Interviewer: How does a nanobody grip a surface made largely of alanines, with charged side chains around its edges?

Designer: That is the problem at this mostly helical site on Escherichia coli triosephosphate isomerase. Methyl groups offer little to hold, and charges are costly to bury without a partner. Every structure and outcome here is computed rather than measured.

Interviewer: The target sequence is: MRHPLVMGNWKLNGSRHMVHELVSNLRKELAGVAGCAVAIAPPEMYIDMAKREAEGSHIMLGAQNVDLNLSGAFTGETSAAMLKDIGAQYIIIGHSERRTYHKESDELIAKKFAVLKEQGLTPVLCIGETEAENEAGKTEEVCARQIDAVLKTQGAAAFEGAVIAYEPVWAIGTGKSATPAQAQAVHKFIRDHIAKVDANIAEQVIIQYGGSVNASNAAELFAQPDIDGALVGGASLKADAFAVIVKAAEAAKQA

The starting nanobody is: QVKLEESGGGLVQAGGSLRLSCAASERSFDAPLVAWFRQAPGAEREFVAVIFLKDGFTYYADSVKGRFTISRDNAKVTVYLQMNNLKREDTAVYFCAVFGVPKRGSPSRFKVYWGQGTQVTVSS

Predicted structure:
């Protein structure tokens, strides 16, 4: 049985002061939460500090990227082995910003997925269509392609314990939002696509909504049967805003 | 069916105060959170405030923070929105939204129940 997971993607935001204050406040505001798993993904250089600040709590650490290589002459990169060493667990790959600004291909992202699984880490695979693709009616086609990069090369077993985040790129930062029904339809498609190969694995995969999530829509999103949590951007940078989302997920999924 | 009744709306001068109430039509079911939303003419419905009934955690939209207070009567399952220092921009129909599972019909799935709305009009 899959559990709800709400994860904060801090993106390119961080300082020692921010890490201390935000993690301290999150520990306080989330202390009573038991029915929803919680993770945060600071920038790489702050993961170790955030891990230390979160020790003794149930807040887990993640990362925003990973390199294919475990060691060696790859100046400037962070390996899965390093992430494992510092205690990160949920590793974001294929985020729309990386697909766009760093031109990460489906093939590269699938290789990152495999490296994370080999190291016992949990991939958070981001998928989703652009605005042009949405307007062309290609949402399902794009999501299937991005999933198949992993599914067809590594099999359904690779998704055991994994997380998928559906990011309707057209909704991120635009003022547009998927309705709960629209998000649910795509989340169901994603699950059904994996279920064609392995229904048991499909039932286990956590599928997060990665579009805009906040106090106004969190509870209705999480009321949907195939929305298992969120990959939260801007709202993750303020403890009270993030806590609303976590508590809404806990409330909706305890039924 | 769960029915929600909002009350306490009306006409008020700018700078004035109103207190809205939200109650279920039958003895309140166990709902983990209650929110207030509002909708001005020609606008989309917007979030105002939420209270989580287990721990009392509250959260407010920036536009009302410091002026509005959401609370619950512990003796009754009634949720209030105290609105102070009202402004013209606060004019809207205010909706109570209850998120939870009715005690009857267990195991019903978690969903939202909307009230019919109460009009708040801030003059001058």
């Amino acid at each position: 049985m899959r559990h709800p997971l709400v994860m904060g993607n801090w993106k390119l935001n961080g300082s020692r002061h921010m890490v201390h204050e935000l993690v301290s406040n999150l520990r306080k505001e989330l202390a009573g939460v038991a029915g929803c798993a919680v993770a945060i993904a600071p920038p790489e250089m702050y993961i170790d500090m955030a891990k230390r600040e979160a020790e003794g709590s149930h807040i887990m650490l993640g990362a925003q990227n990973v390199d294919l290589n475990l060691s060696g002459a790859f100046t400037g990169e962070t390996s899965a082995a390093m992430l494992k060493d510092i205690g990160a667990q949920y590793i974001i790959i294929g985020h729309s910003e990386r697909r766009t600004y760093h031109k990460e291909s489906d093939e590269l992202i699938a290789k990152k997925f495999a490296v994370l699984k080999e190291q016992g880490l949990t991939p958070v695979l981001c998928i989703g269509e652009t605005e042009a693709e949405n307007e062309a009616g290609k949402t399902e086609e794009v999501c299937a392609r991005q999933i198949d990069a992993v599914l067809k090369t590594q099999g359904a077993a690779a998704f055991e314990g994994a997380v998928i985040a559906y990011e309707p790129v057209w909704a991120i930062g635009t003022g547009k939002s998927a309705t709960p029904a629209q998000a649910q339809a795509v989340h169901k498609f994603i699950r059904d696509h994996i279920a064609k190969v392995d229904a048991n694995i499909a039932e286990q995969v956590i599928i997060q909504y990665g579009g805009s999530v906040n106090a106004s829509n969190a509870a209705e999103l999480f009321a949907q049967p195939d929305i298992d949590g969120a990959l939260v951007g801007g709202a993750s940078l303020k403890a009270d805003a993030f806590a609303v989302i976590v508590k809404a997920a806990e409330a909706a999924k305890q039924a | 069916q769960v029915k929600l009744e909002e009350s306490g709306g009306g006409l008020v001068q700018a700078g004035g105060s109103l207190r809205l109430s939200c109650a279920a039509s039958e003895r309140s079911f166990d709902a983990p959170l209650v929110a207030w939303f509002r909708q001005a003419p020609g606008a989309e419905r917007e979030f105002v405030a939420v209270i989580f009934l287990k721990d009392g955690f509250t959260y407010y939209a920036d536009s009302v923070k410091g002026r509005f207070t959401i609370s619950r009567d512990n003796a009754k399952v009634t949720v209030y929105l105290q609105m102070n220092n009202l402004k013209r921009e606060d004019t809207a129909v205010y909706f109570c939204a209850v998120f939870g599972v009715p005690k009857r019909g267990s195991p019903s799935r978690f969903k939202v129940y909307w009230g019919q709305g109460t009009q708040v009009t801030v003059s001058s």

How are the residues numbered?

Designer: Sequentially along each chain, without an antibody numbering scheme. All mutations are in the binder, and each mutant is built on the running best and compared with it.

Interviewer: In CDR1, Pro32 rests on target Ala251, while Phe52 in CDR2 covers target Val244, Lys247 and Ala248. Does binding survive proline 32 to isoleucine together with phenylalanine 52 to leucine?

Designer: No, it is predicted to weaken sharply. The mutant cannot be placed reliably on the target, so there are no new contacts to read, and neither mutation can be blamed alone.

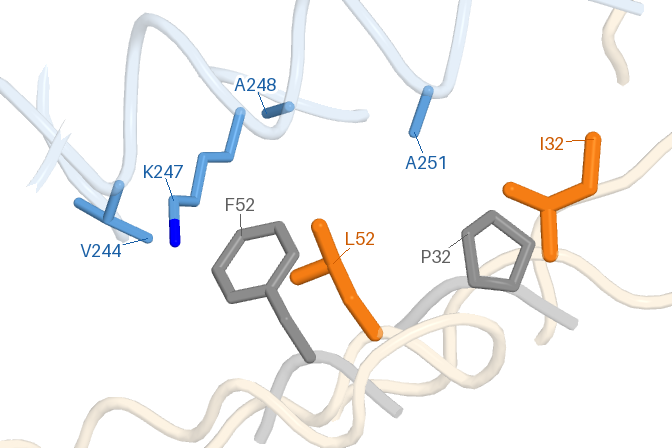
Proline 32 to isoleucine and phenylalanine 52 to leucine, with old side chains gray, new ones orange, and target Val244, Lys247, Ala248 and Ala251 blue. The close-ups each come from a single predicted structure, whose polar contacts are dashed; a bond that most other predictions lack is treated as absent in the text.

Interviewer: Phe57 in CDR2 lies against target Asp240, Ala243, Val244 and Lys247, and Phe99 in CDR3 against Ala219. Is phenylalanine 57 to tyrosine, with phenylalanine 99 to leucine, a gain or a loss?

Designer: A predicted gain, and both enter the running best. Tyr57 hydrogen-bonds to target Glu29 and keeps touching Lys247, while Leu99 meets target Ala251 and Ala252. Binder Leu33 gains target Ala219 and Ala248, and binder Arg109 gains Pro225, though binder Phe110 leaves Ala223. The new hydroxyl, the repacking or both may be responsible.

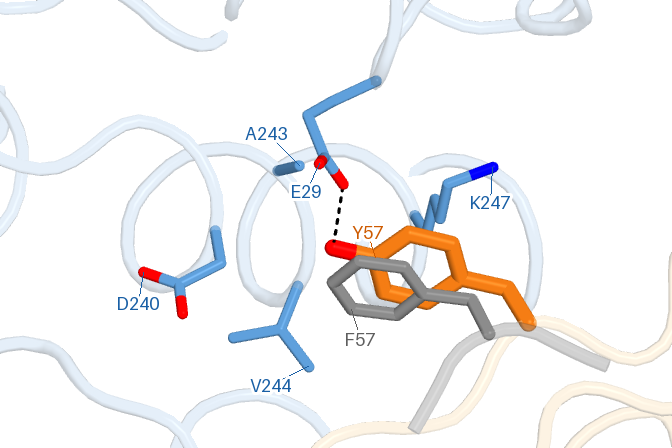
Phenylalanine 57 to tyrosine, with target Glu29, Asp240, Ala243, Val244 and Lys247.

Interviewer: Asp55 in CDR2 forms a salt bridge with target Lys247, and Val112 in CDR3 touches target Ala219 and Glu220. Should aspartate 55 to glutamate and valine 112 to alanine go into affinity maturation?

Designer: No, the pair seems to undermine predicted binding severely, and no dependable arrangement emerges. A longer acid might misplace the charge, or alanine might leave a gap, but the effects cannot be separated.

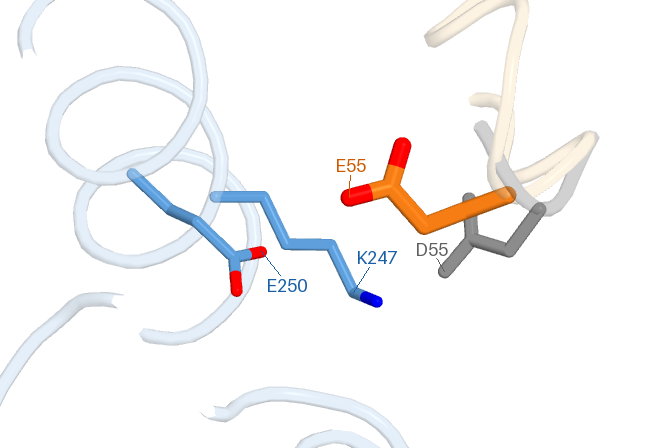
Aspartate 55 to glutamate, laid onto the earlier pose, with target Lys247 and Glu250.

Interviewer: Phe52 still covers target Val244, Lys247 and Ala248. Does binding survive phenylalanine 52 to aspartate?

Designer: No, modelled binding falls steeply, with no convincing fit. Although a lysine is nearby, the ring probably exploits its hydrocarbon stem and nonpolar neighbours. Aspartate would give up that cover and bring a charge that is expensive to strip of water.

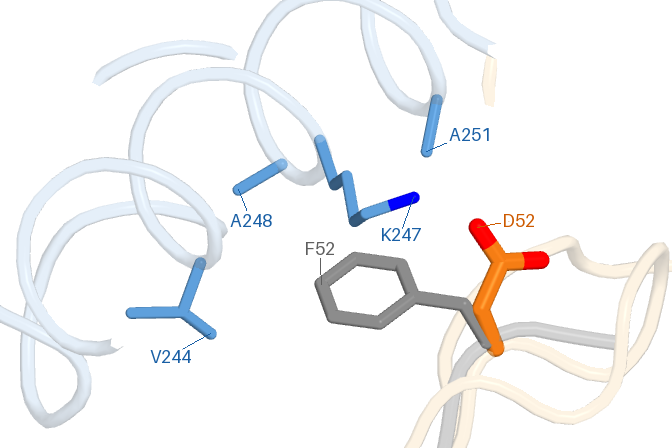
Phenylalanine 52 to aspartate, overlaid on the earlier pose, with target Val244, Lys247, Ala248 and Ala251.

Interviewer: Tyr59 in CDR2 spans target Ala215, Asp240, Ala241 and Val244. Is tyrosine 59 to leucine a gain or a loss?

Designer: A large predicted loss, leaving the binder's position uncertain. Being hydrophobic is apparently not enough here: a shorter, branched side chain probably cannot span what a flat ring does.

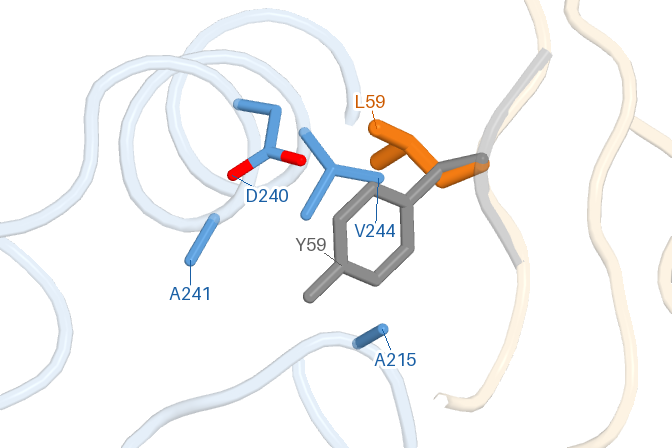
Tyrosine 59 to leucine, laid onto the earlier pose, with target Ala215, Asp240, Ala241 and Val244.

Interviewer: Given Asp55's salt bridge to target Lys247, should aspartate 55 to asparagine be carried forward?

Designer: No, it is expected to undermine binding badly. Asn55 only grazes Lys247. Binder Lys54 also loses a salt bridge to target Glu250, and binder Val112 leaves Ala219, although Phe52 gains target Ala251. Since asparagine is nearly the same size as aspartate, the missing charge is the likely cause.

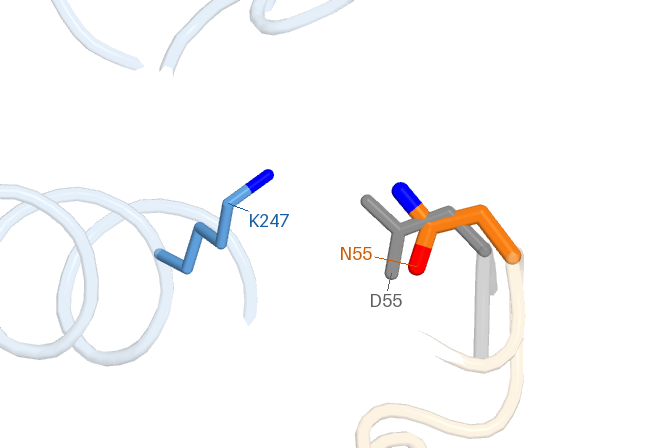
Aspartate 55 to asparagine, with target Lys247.

Interviewer: Leu33 in CDR1 sits against target Ala219 and Ala248. Does binding withstand leucine 33 to glutamate?

Designer: No, it is computed to be far weaker, with no trustworthy placement. Two alanine methyls offer a carboxylate nothing to pair with, which plausibly explains why leucine suits them better.

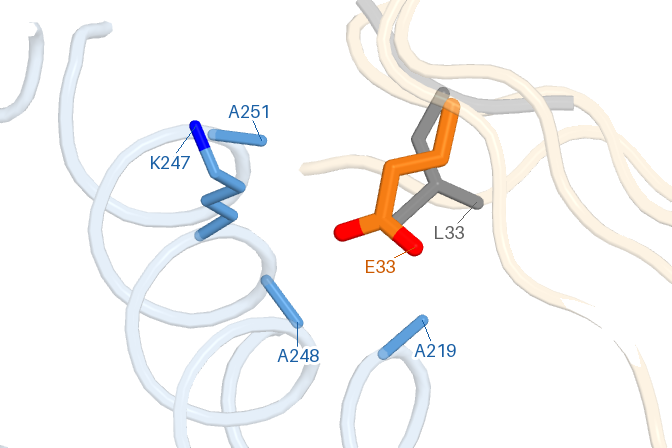
Leucine 33 to glutamate, overlaid on the earlier pose, with target Ala219, Lys247, Ala248 and Ala251.

Interviewer: Val101 in CDR3 has no consistent partner on the target. In your view, is valine 101 to arginine a gain or a loss?

Designer: A large predicted gain, so it joins the running best. Arg101 hydrogen-bonds to the backbone of Ala255, at the end of the target chain. Binder Lys54 and Arg109 add hydrogen bonds to the backbones of target Gly32 and Lys253 respectively, with Arg109 leaving Pro225. Arginine probably supplies the reach and hydrogen-bond donors that valine lacks.

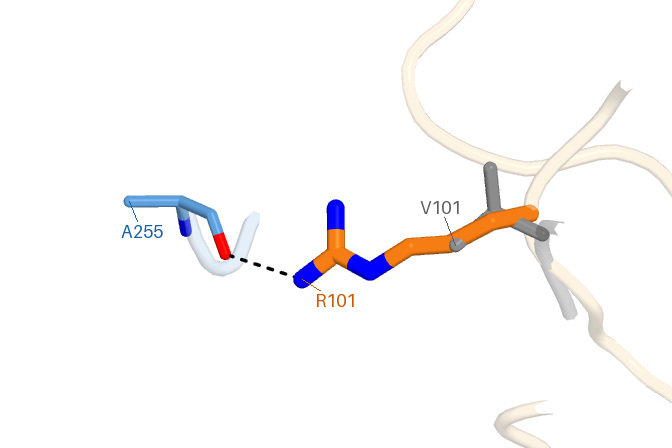
Valine 101 to arginine, with target Ala255.

Interviewer: In CDR2, Val50 just brushes target Val244, while Phe52 covers Val244, Lys247 and Ala248. Should valine 50 to asparagine plus phenylalanine 52 to leucine go into maturation?

Designer: No, predicted binding drops greatly, and no clear binding mode remains. Both mutants containing Leu52 fare badly, which casts suspicion on losing the ring, though neither isolates that mutation.

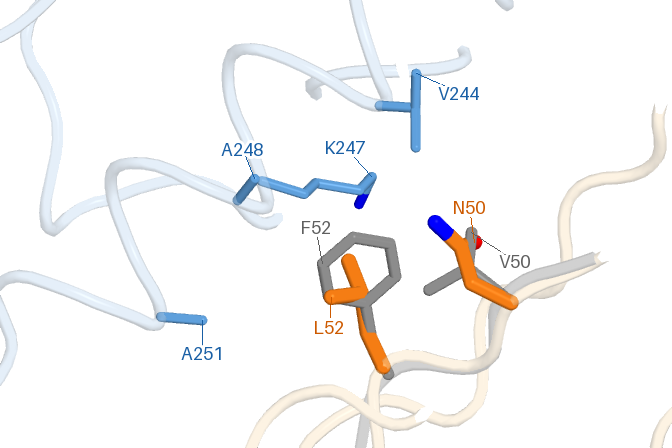
Valine 50 to asparagine and phenylalanine 52 to leucine, laid onto the earlier pose, with target Val244, Lys247, Ala248 and Ala251.

Interviewer: Take that light contact with target Val244 by itself. Does binding survive valine 50 to serine?

Designer: Yes, essentially intact in the prediction, though the running best keeps valine. Ser50 brushes Val244 too. Binder Arg109 trades target Lys253 for Pro225, and binder Leu33 loses Ala219. Position 50 seems to contribute little direct grip.

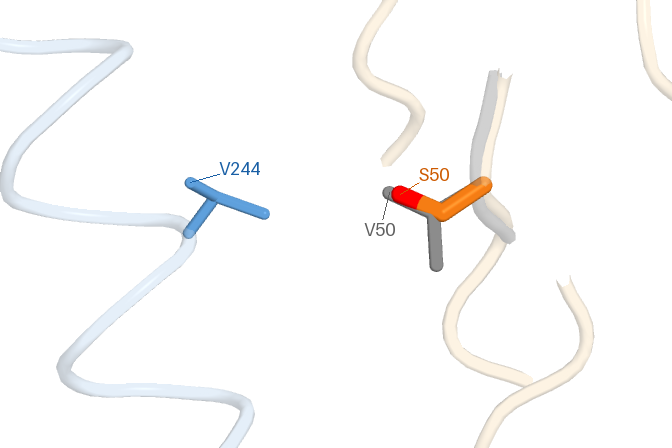
Valine 50 to serine, with target Val244.

Interviewer: Phe110 in CDR3 leans on target Ala252 and Gln254. Is phenylalanine 110 to leucine a gain or a loss?

Designer: Seemingly neither: predicted binding is a wash, and phenylalanine stays. Leu110 touches the same residues, suggesting that aromaticity is dispensable here. Elsewhere in the binder, Pro32 gains target Gln254, Lys65 loses a salt bridge to target Asp240, and Arg109 again swaps Lys253 for Pro225.

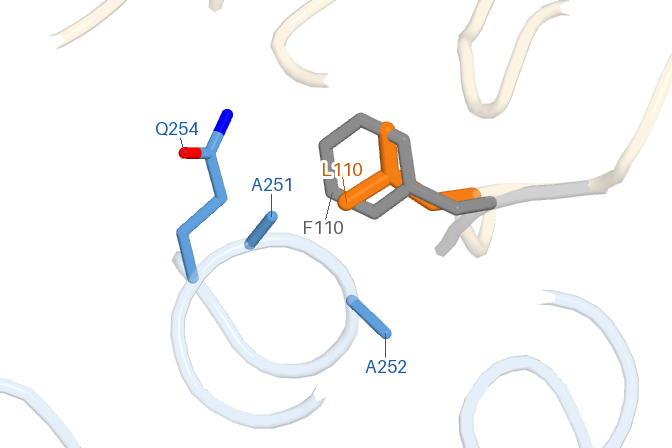
Phenylalanine 110 to leucine, with target Ala251, Ala252 and Gln254.

Interviewer: Tyr59 lies across target Ala215, Asp240, Ala241 and Val244, and Arg109 in CDR3 bonds to the target's Lys253 backbone. Should tyrosine 59 to phenylalanine and arginine 109 to lysine go forward?

Designer: They are optional, since modelled binding seems unaffected, and the running best takes neither. Phe59 keeps all those contacts, while Lys109 finds no lasting partner. Set beside the leucine result, this suggests that position 59 needs its ring more than its hydroxyl.

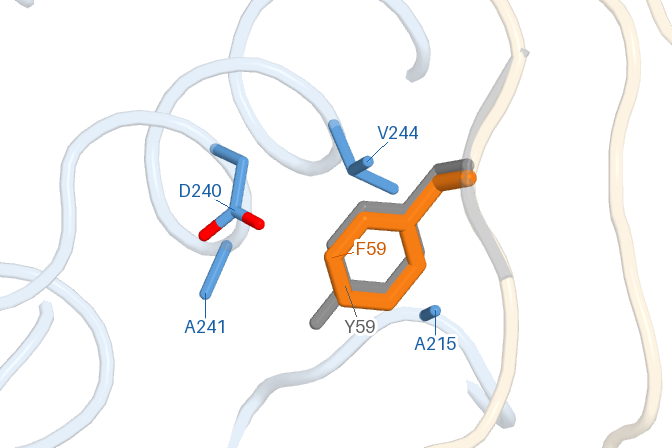
Tyrosine 59 to phenylalanine, with target Ala215, Asp240, Ala241 and Val244.

Interviewer: With Phe110 resting on target Ala252 and Gln254, does binding survive phenylalanine 110 to glycine?

Designer: No, it is predicted to weaken greatly. Gly110 only skims target Ala223 and Ala252, and binder Arg101 loses its bond to Ala255, though Arg109 settles against target Lys253. Because leucine is tolerated, the likely trouble is lost bulk, perhaps with a floppier loop.

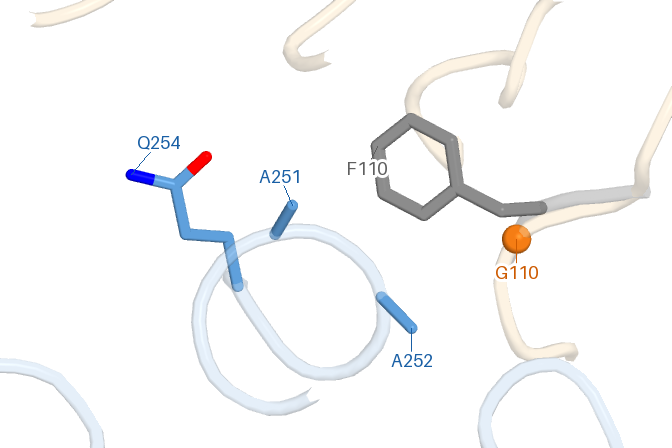
Phenylalanine 110 to glycine, with target Ala251, Ala252 and Gln254.

Interviewer: Pro32 in CDR1 touches target Ala251. Is proline 32 to alanine a gain or a loss?

Designer: A computed gain, and it becomes the running best. Ala32 still touches Ala251. Binder Lys54 and Arg109 lose their hydrogen bonds to the target backbone, and Arg109 returns to Pro225. These contacts do not explain the improvement.

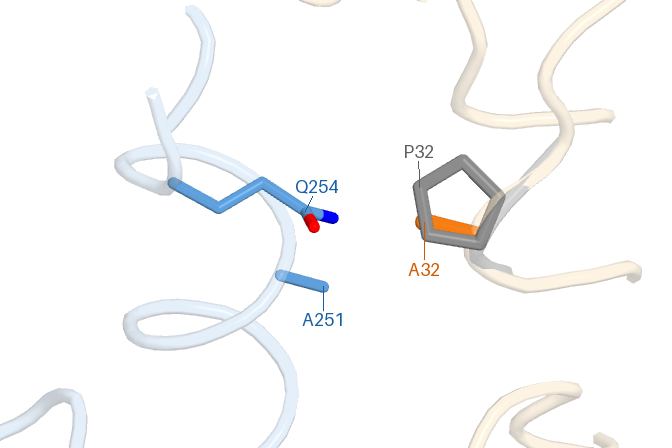
Proline 32 to alanine, with target Ala251 and Gln254.

Interviewer: Arg101 in CDR3 bonds to the backbone of target Ala255. Should arginine 101 to serine go into maturation?

Designer: No, it seems to undermine predicted binding, so arginine stays. Ser101 makes no persistent contact, and binder Phe110 loses target Ala252. Serine can donate a hydrogen bond but, like valine, is probably too short to reach.

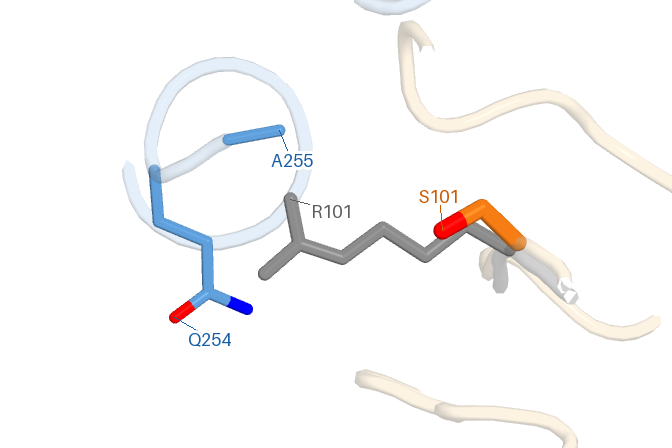
Arginine 101 to serine, with target Gln254 and Ala255.

Interviewer: Which design comes out best overall?

Designer: The one combining proline 32 to alanine, phenylalanine 57 to tyrosine, phenylalanine 99 to leucine and valine 101 to arginine. It is predicted to bind far better than the start, with a confidently modelled interface.

Its sequence is: QVKLEESGGGLVQAGGSLRLSCAASERSFDAALVAWFRQAPGAEREFVAVIFLKDGYTYYADSVKGRFTISRDNAKVTVYLQMNNLKREDTAVYFCAVLGRPKRGSPSRFKVYWGQGTQVTVSS

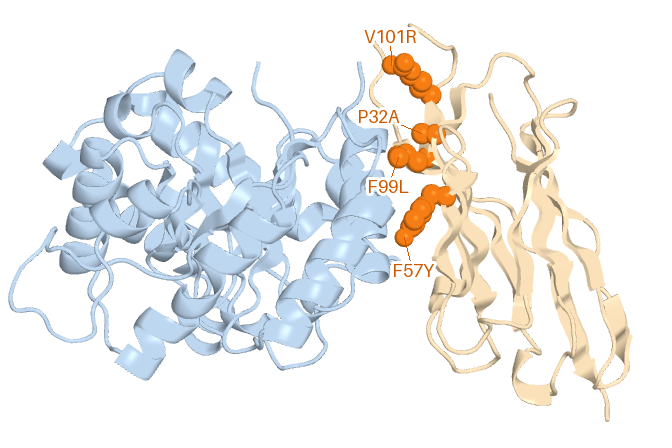
The final complex, with the target pale blue, the binder pale orange, and side chains that differ from the start as orange spheres.

Interviewer: So what does this target want from a binder?

Designer: The predictions favor broad nonpolar cover for its alanine-rich helices: aromatic rings at binder positions 52 and 59, leucine at 33, and a bulky hydrophobic residue at 110. Around that patch, they favor aspartate at 55 for target Lys247 and a long hydrogen-bond donor, arginine, at 101 for the target's chain end. Alanine is preferred to proline at 32, while binder Tyr57 and Leu99 are supported only as a pair.

There appears to be some latitude at binder positions 50 and 109. What the predictions argue against is putting acids at 33 or 52, neutralizing 55, trading the ring at 59 for leucine, shortening 101, or stripping the side chain from 110.